Designing a minibinder for a Bacteroidota pyrophosphokinase

The target was 2-amino-4-hydroxy-6-hydroxymethyldihydropteridine pyrophosphokinase from Bacteroidota, an enzyme of folate biosynthesis.

Target sequence: MKYYLSLGSNMGDSGAILASAARGIGSRVGAVVKESSVYRTAPWGFEAENDFLNSAIIVDSAMLPHEVMSVLLEIERQWGRVRPNGNAGYSSRPLDIDIIFAASEVIDTADVTVPHPRAHLRRFVLEPMAEIAPDFIHPVLGKSMEQLLAECPDESRAVRLG

Starting 65-residue binder: MAREDLREAIELFEEKRELALRLGFRGQYNQLYAEAERVANDPNATDDELEFMEYRIYKLLRQFQ

Here is the predicted structure of the unmutated complex.
Amino acid sequence: MKYYLSLGSNMGDSGAILASAARGIGSRVGAVVKESSVYRTAPWGFEAENDFLNSAIIVDSAMLPHEVMSVLLEIERQWGRVRPNGNAGYSSRPLDIDIIFAASEVIDTADVTVPHPRAHLRRFVLEPMAEIAPDFIHPVLGKSMEQLLAECPDESRAVRLG
Amino acid sequence: MAREDLREAIELFEEKRELALRLGFRGQYNQLYAEAERVANDPNATDDELEFMEYRIYKLLRQFQ
């Protein structure tokens, strides 16, 4: 099935981290069918000294959603922990990967929640996703990625990099 | 202090239980909470395991925003 993934990085060489993550997903999860441009966005909810970079990929895989989630967590784990600016109360790593959609499935299990319940509220998710899957219909909201982006309440702007 | 950091994350996670359930994260919240408690109470848990468990808590908490 097709998995729609959102990738983010705001530490170190973030562009190289996203590229390495996409390669790791391609070898461990399944064939990368589409890869978005990289987008630069303003920090959301946190004070950060670096730009936040985001991208989206579509992966064709025979793996089950919980198996995909386990691999994605292992990929994130490889980048080590960082506590930006001391004890901000947020433990993070240089790489963050979320499953946004698993085909048109609606799943709420111990391991996986898809569609991601808040993706439609986040411009940094929708901009890359609408680039590579503008006509994909959100299976719960019944709207395309392009329509959700146009209606997104998040006023932040993502700048496409190349 | 990895164990203490994880326990602090669990306390915050407990405070957000009602919100997690309202936002549609019931399955993930319940599983992650149970796993976090097991890891925090495991005397053999390594600092890396404790720190990764803490990360998973904050990763889910970030989705509530």
């Amino acid at each position: 099935m097709k998995y729609y993934l959102s990738l983010g990085s705001n530490m170190g060489d973030s562009g190289a981290i996203l590229a390495s993550a996409a390669r790791g997903i391609g070898s461990r999860v399944g064939a990368v069918v589409k890869e978005s441009s990289v987008y630069r966005t303003a920090p959301w909810g946190f004070e950060a000294e670096n730009d936040f970079l985001n991208s989206a990929i579509i992966v064709d895989s025979a793996m089950l959603p919980h198996e995909v989630m386990s691999v994605l967590l292992e990929i994130e784990r490889q980048w080590g922990r960082v506590r930006p600016n001391g004890n901000a109360g947020y433990s993070s790593r240089p790489l963050d990967i979320d499953i946004i959609f698993a085909a048109s499935e609606v799943i709420d299990t111990a391991d996986v929640t898809v569609p991601h319940p808040r993706a439609h509220l986040r411009r940094f998710v929708l901009e890359p996703m609408a680039e590579i899957a503008p006509d994909f219909i959100h299976p719960v909201l019944g709207k395309s990625m392009e329509q959700l982006l146009a209606e997104c309440p998040d006023e932040s702007r993502a700048v496409r990099l190349g | 202090m990895a164990r203490e950091d994880l326990r602090e994350a669990i306390e915050l996670f407990e405070e957000k239980r009602e919100l997690a359930l309202r936002l549609g994260f019931r399955g993930q919240y319940n599983q992650l909470y149970a796993e976090a408690e097991r890891v925090a109470n495991d005397p053999n848990a390594t600092d890396d395991e404790l720190e990764f468990m803490e990360y998973r808590i904050y990763k889910l908490l970030r989705q509530f925003q």

The target site combined a helical face (Leu73, Glu76, Arg77), an acidic strand (Asp96 to Asp98), a basic loop (Arg81, Arg83) and loop residues from Asp108 to Arg122. The binder engaged it mainly through helix 3. All structures here were modelled, and every gain, loss or tie was calculated rather than measured. Each variant was built on and compared with the baseline, the best design up to that point.

1. Asp5 to Gln, in binder helix 1, was predicted to be tolerated, with no real gain. A salt bridge to target Arg83 gave way to a hydrogen bond with Arg81, perhaps an even trade. The baseline kept Asp5.

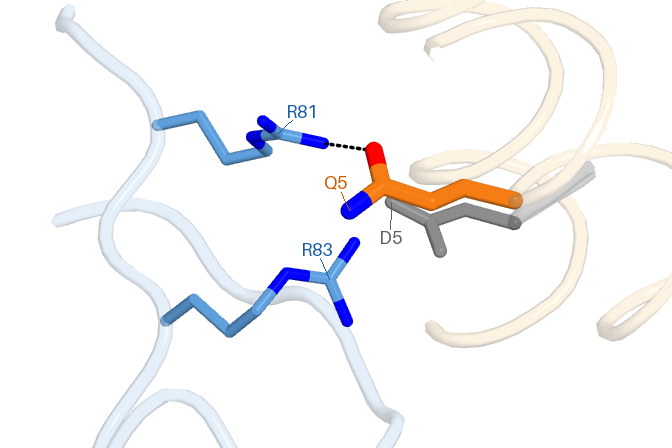
Asp5 to Gln, with the old side chain gray, the new one orange, and target Arg81 and Arg83 blue. In every panel, a dashed line is a polar contact in that particular model; the text follows the consensus of the predictions, so the two can differ.

2. Asp5 to Asn also scored level with the baseline and was not kept. The neutral amide only grazed target Arg83, suggesting that the aspartate's salt bridge contributed little.

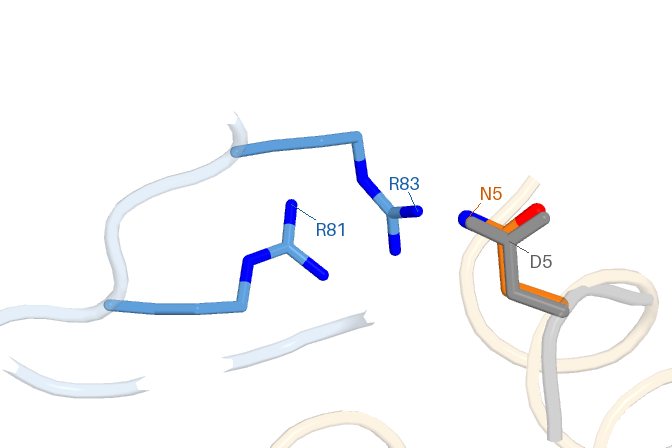
Asp5 to Asn beside target Arg81 and Arg83.

3. With Gln63 to Ser, in helix 3, predicted affinity was higher. Glutamine had rested against and hydrogen-bonded to target His116, while its backbone bonded to Arg118. Serine's backbone bonded to Arg122 instead, and new hydrogen bonds joined binder Tyr55 to the target's Leu95 backbone and the binder's Phe64 backbone to Arg118. A shorter side chain may have let the helix settle differently. Ser63 entered the baseline.

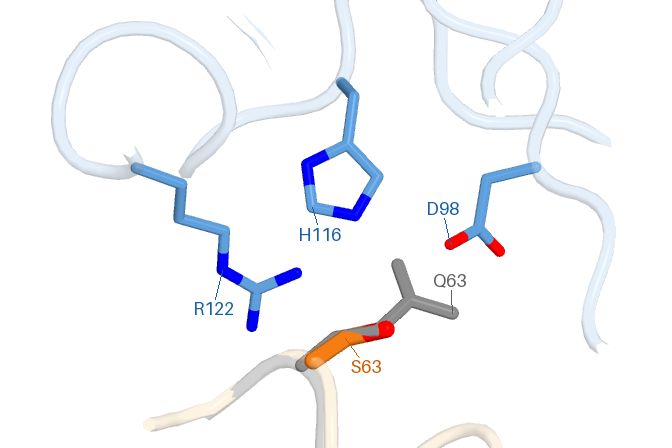
Gln63 to Ser with target Asp98, His116 and Arg122.

4. Glu51 to Asp with Phe64 to Lys, both in helix 3, scored far below the baseline. Glu51 had formed a salt bridge with target Arg81, and the Phe64 backbone had bonded to Arg118, but the variant could not be placed reliably. Either the acid's shorter reach or a new positive charge near Arg118 could have been responsible.

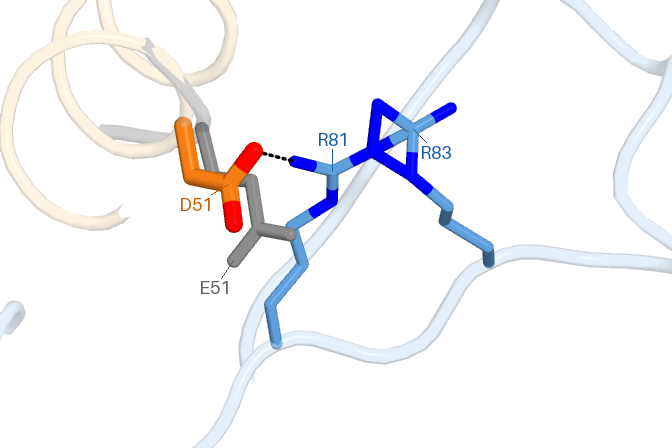
Glu51 to Asp near target Arg81 and Arg83.

5. Leu23 to Arg in helix 1, together with Gln28 to Arg in helix 2, was disfavored by the calculation. Arg23 still lay against target Arg118 but brought like charges together. Arg28 kept contact with target Asp111 and Val112 while losing glutamine's hydrogen bonds to Thr109, Asp111 and Thr113. Neither substitution could be blamed individually.

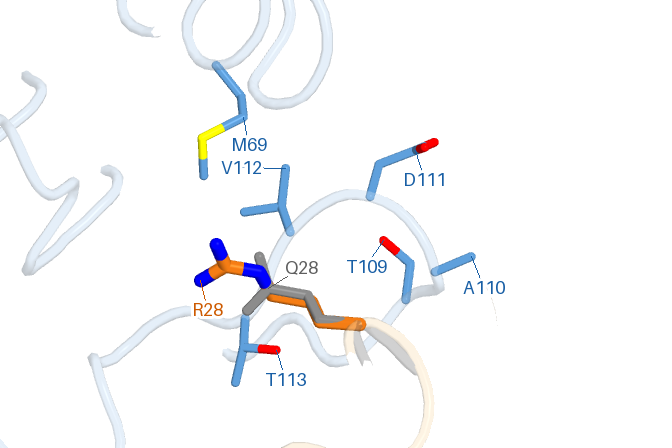
Gln28 to Arg with target Met69 and Thr109 through Thr113.

6. Phe25 to Leu, in helix 2, was predicted to be severely damaging. The ring had sat against target Thr113 and Pro117, and with leucine no dependable binding arrangement emerged. This patch probably needed a broad aromatic face, which pairs well with proline.

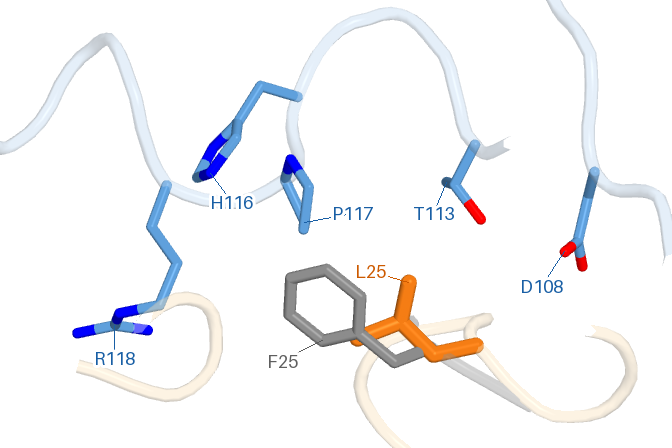
Phe25 to Leu among target residues including Thr113, Pro117 and Arg118.

7. Predicted affinity was much lower for Glu54 to Ala plus Phe64 to Trp, in helix 3. Glu54 had bridged to target Arg81 and Arg83 and touched Ser91, whereas the variant's placement was uncertain. Losing that acid or enlarging the ring at position 64 might each explain the drop.

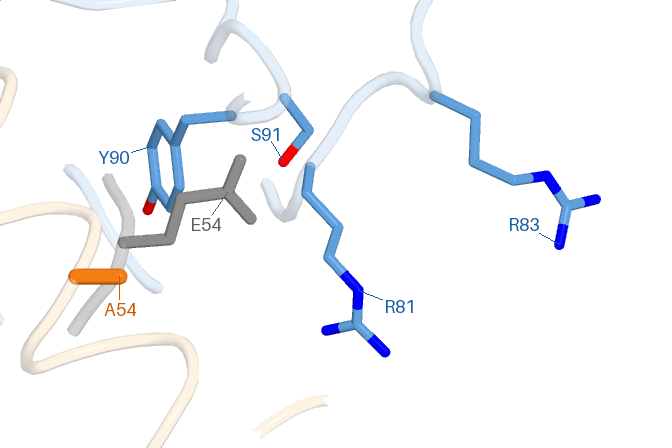
Glu54 to Ala with target Arg81, Arg83, Tyr90 and Ser91.

8. Arg26 to Met, in helix 2, scored below the baseline. Arginine had only brushed target Asp108, and methionine made no lasting contact. Binder Tyr55 and Tyr58 also lost hydrogen bonds to the target backbone, so the charge may have helped orient the binder from a distance.

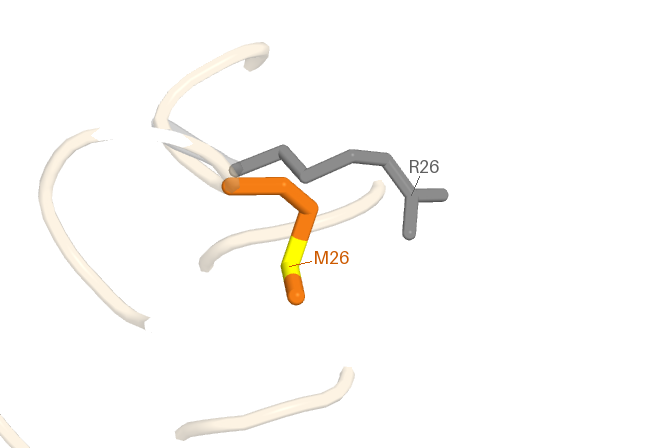
Arg26 to Met, with no target residue near enough to draw.

9. The calculation disfavored Phe64 to Tyr, at the end of helix 3. The backbone hydrogen bond to target Arg118 persisted, and binder Arg62 gained a salt bridge to target Asp96. These contacts did not explain the decline.

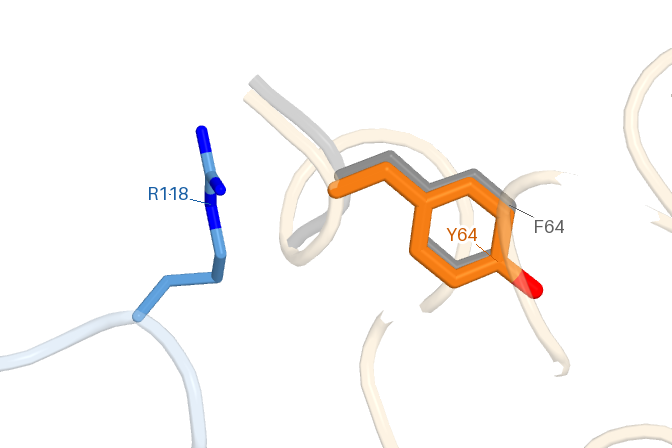
Phe64 to Tyr beside target Arg118.

10. Lys59 to Arg, in helix 3, was predicted to be damaging. Lysine had lain against target Leu73, paired with Glu76, Asp96 and Asp98, and bonded to the Ile97 backbone. Arginine retained all but the Asp96 bridge, while neighboring binder residues rearranged their contacts. The compact ammonium group probably fitted this acidic cluster better than a wide guanidinium.

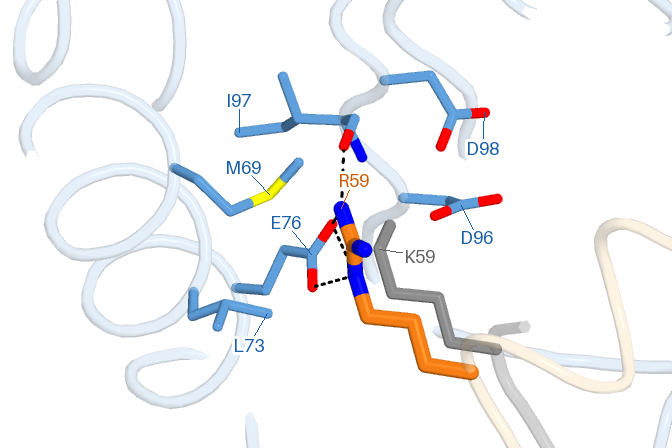
Lys59 to Arg with target Leu73, Glu76, Asp96, Ile97 and Asp98.

11. Leu12 to Glu with Leu23 to Arg, both in helix 1, scored above the baseline, and both were carried forward. Position 12, previously without a stable contact, now lightly touched target Gly89. Arg23 lay against target Arg118, as leucine had, despite their like charges. Binder Arg62 gained the Asp96 bridge, while Asp5 and Glu54 lost theirs to target Arg83. The Asp96 bridge had also appeared in the disfavored variants 5 and 9, so it was an incomplete explanation, and neither substitution could take sole credit.

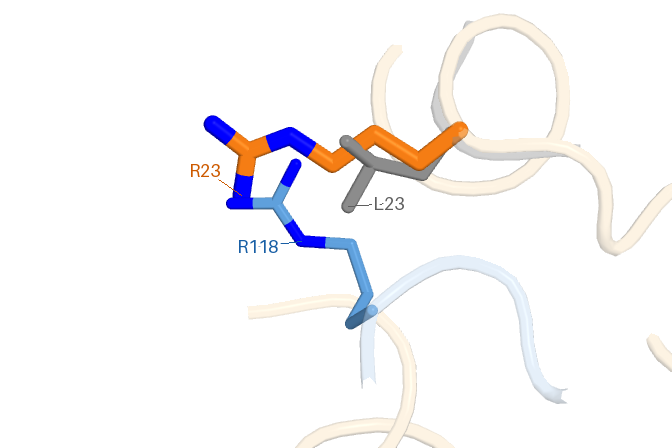
Leu23 to Arg next to target Arg118.

12. Arg23 to His gave lower predicted affinity than the new baseline. Histidine stayed against target Arg118, replacing the like-charge pairing with a hydrogen bond, and the binder's C-terminal backbone gained hydrogen bonds too. Such apparently helpful changes left the result unexplained.

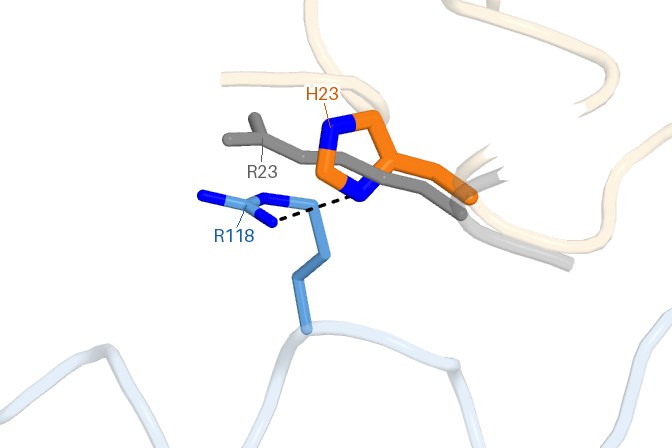
Arg23 to His beside target Arg118.

13. Ser63 to Asp was neutral in the calculation, so serine stayed. The backbone bond to target Arg122 survived, although the carboxylate sat near target Asp96 and Asp98. Short length may have mattered more than charge here.

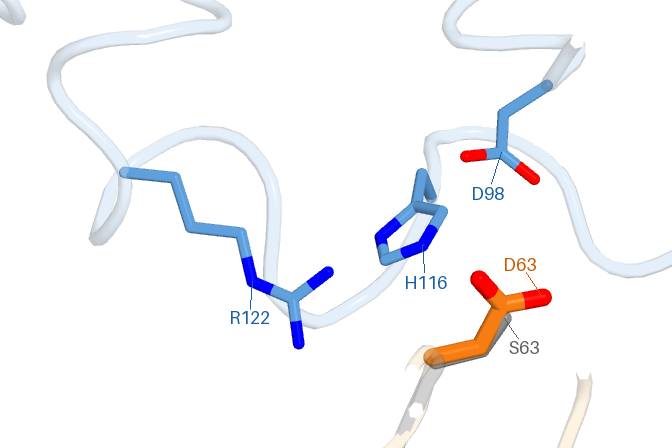
Ser63 to Asp with target Asp98, His116 and Arg122.

14. Arg23 to Lys was strongly disfavored by the calculation. Lysine made the same kind of contact with target Arg118. Elsewhere, binder Asp5 and Glu54 regained their bridges to target Arg83, and Arg62 lost its bridge to Asp96, reversing changes seen in variant 11. Positive charge alone seemed insufficient, perhaps because arginine's flat guanidinium can stack against another arginine.

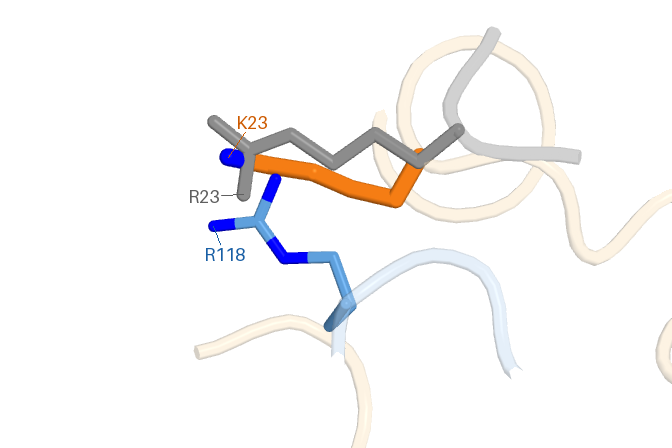
Arg23 to Lys next to target Arg118.

15. Glu49 to Asp, in helix 3, scored about the same as the baseline and was not adopted. A glancing contact with target Arg77 became a salt bridge, and binder Asp5 paired with target Arg83 again. Such ion pairs may barely repay the cost of shedding water.

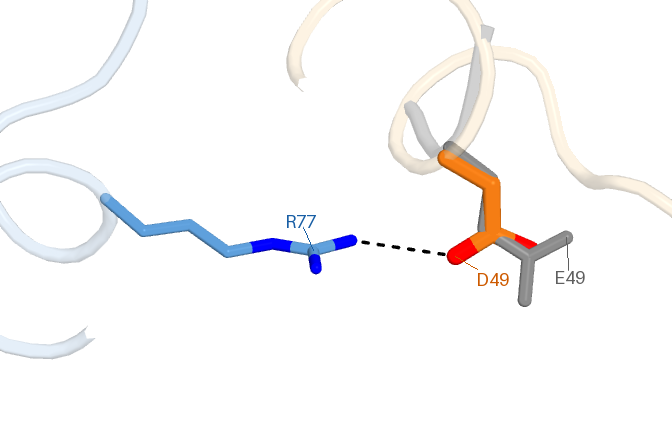
Glu49 to Asp beside target Arg77.

16. Gln28 to Ala, in helix 2, was predicted to be advantageous and was kept. Glutamine's contacts with target Thr109 and Asp111 to Thr113 disappeared, and the binder shifted. The backbones of Gly27 and Ala28 now hydrogen-bonded to target Asp108, and binder Gln31 met Thr109. Binder Asp5 regained target Arg83, while Asp48 lost its Arg77 bridge and Tyr55 lost some packing. The small methyl group plausibly let the backbone approach this loop.

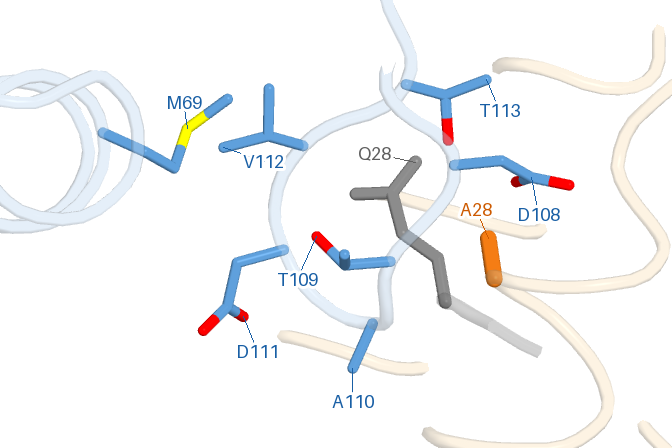
Gln28 to Ala with target Met69 and Asp108 through Thr113.

Variant 16 was the best overall and scored far above the starting design, with a confidently predicted interface. It carried Leu12 to Glu, Leu23 to Arg, Gln28 to Ala and Gln63 to Ser.

Final sequence: MAREDLREAIEEFEEKRELALRRGFRGAYNQLYAEAERVANDPNATDDELEFMEYRIYKLLRSFQ

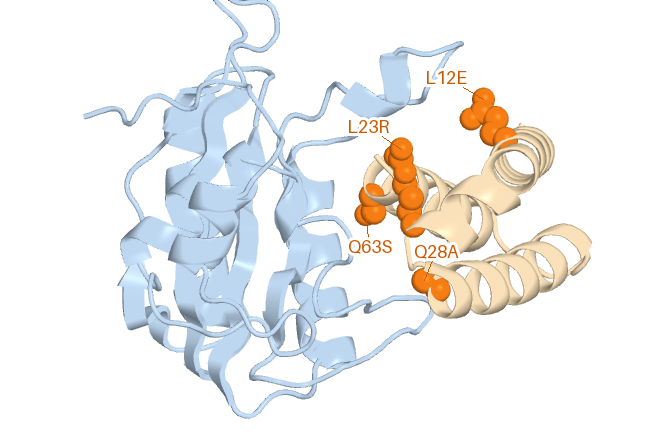
The final complex, with the target pale blue, the binder pale orange and the substituted side chains as orange spheres.

For this target, the predictions favored a binder with Lys59 in the acidic cluster, an aromatic Phe25 against Pro117, and Arg23 beside Arg118, accompanied by Glu12. They preferred short side chains at binder positions 28 and 63, where the backbone made the hydrogen bonds, and retention of Arg26 and Phe64. Binder Glu51 and Glu54 suited the basic loop, though each was changed only alongside position 64. Phe52, Tyr55, Tyr58 and Arg62 supplied much of helix 3's remaining contact but were never varied.

The calculations argued against seemingly conservative substitutions at key positions: Leu at 25, Arg at 59, Lys at 23 and Tyr at 64. They gave little reward for salt bridges at positions 5 and 49, suggesting that side-chain shape and fit mattered more than additional charge pairs.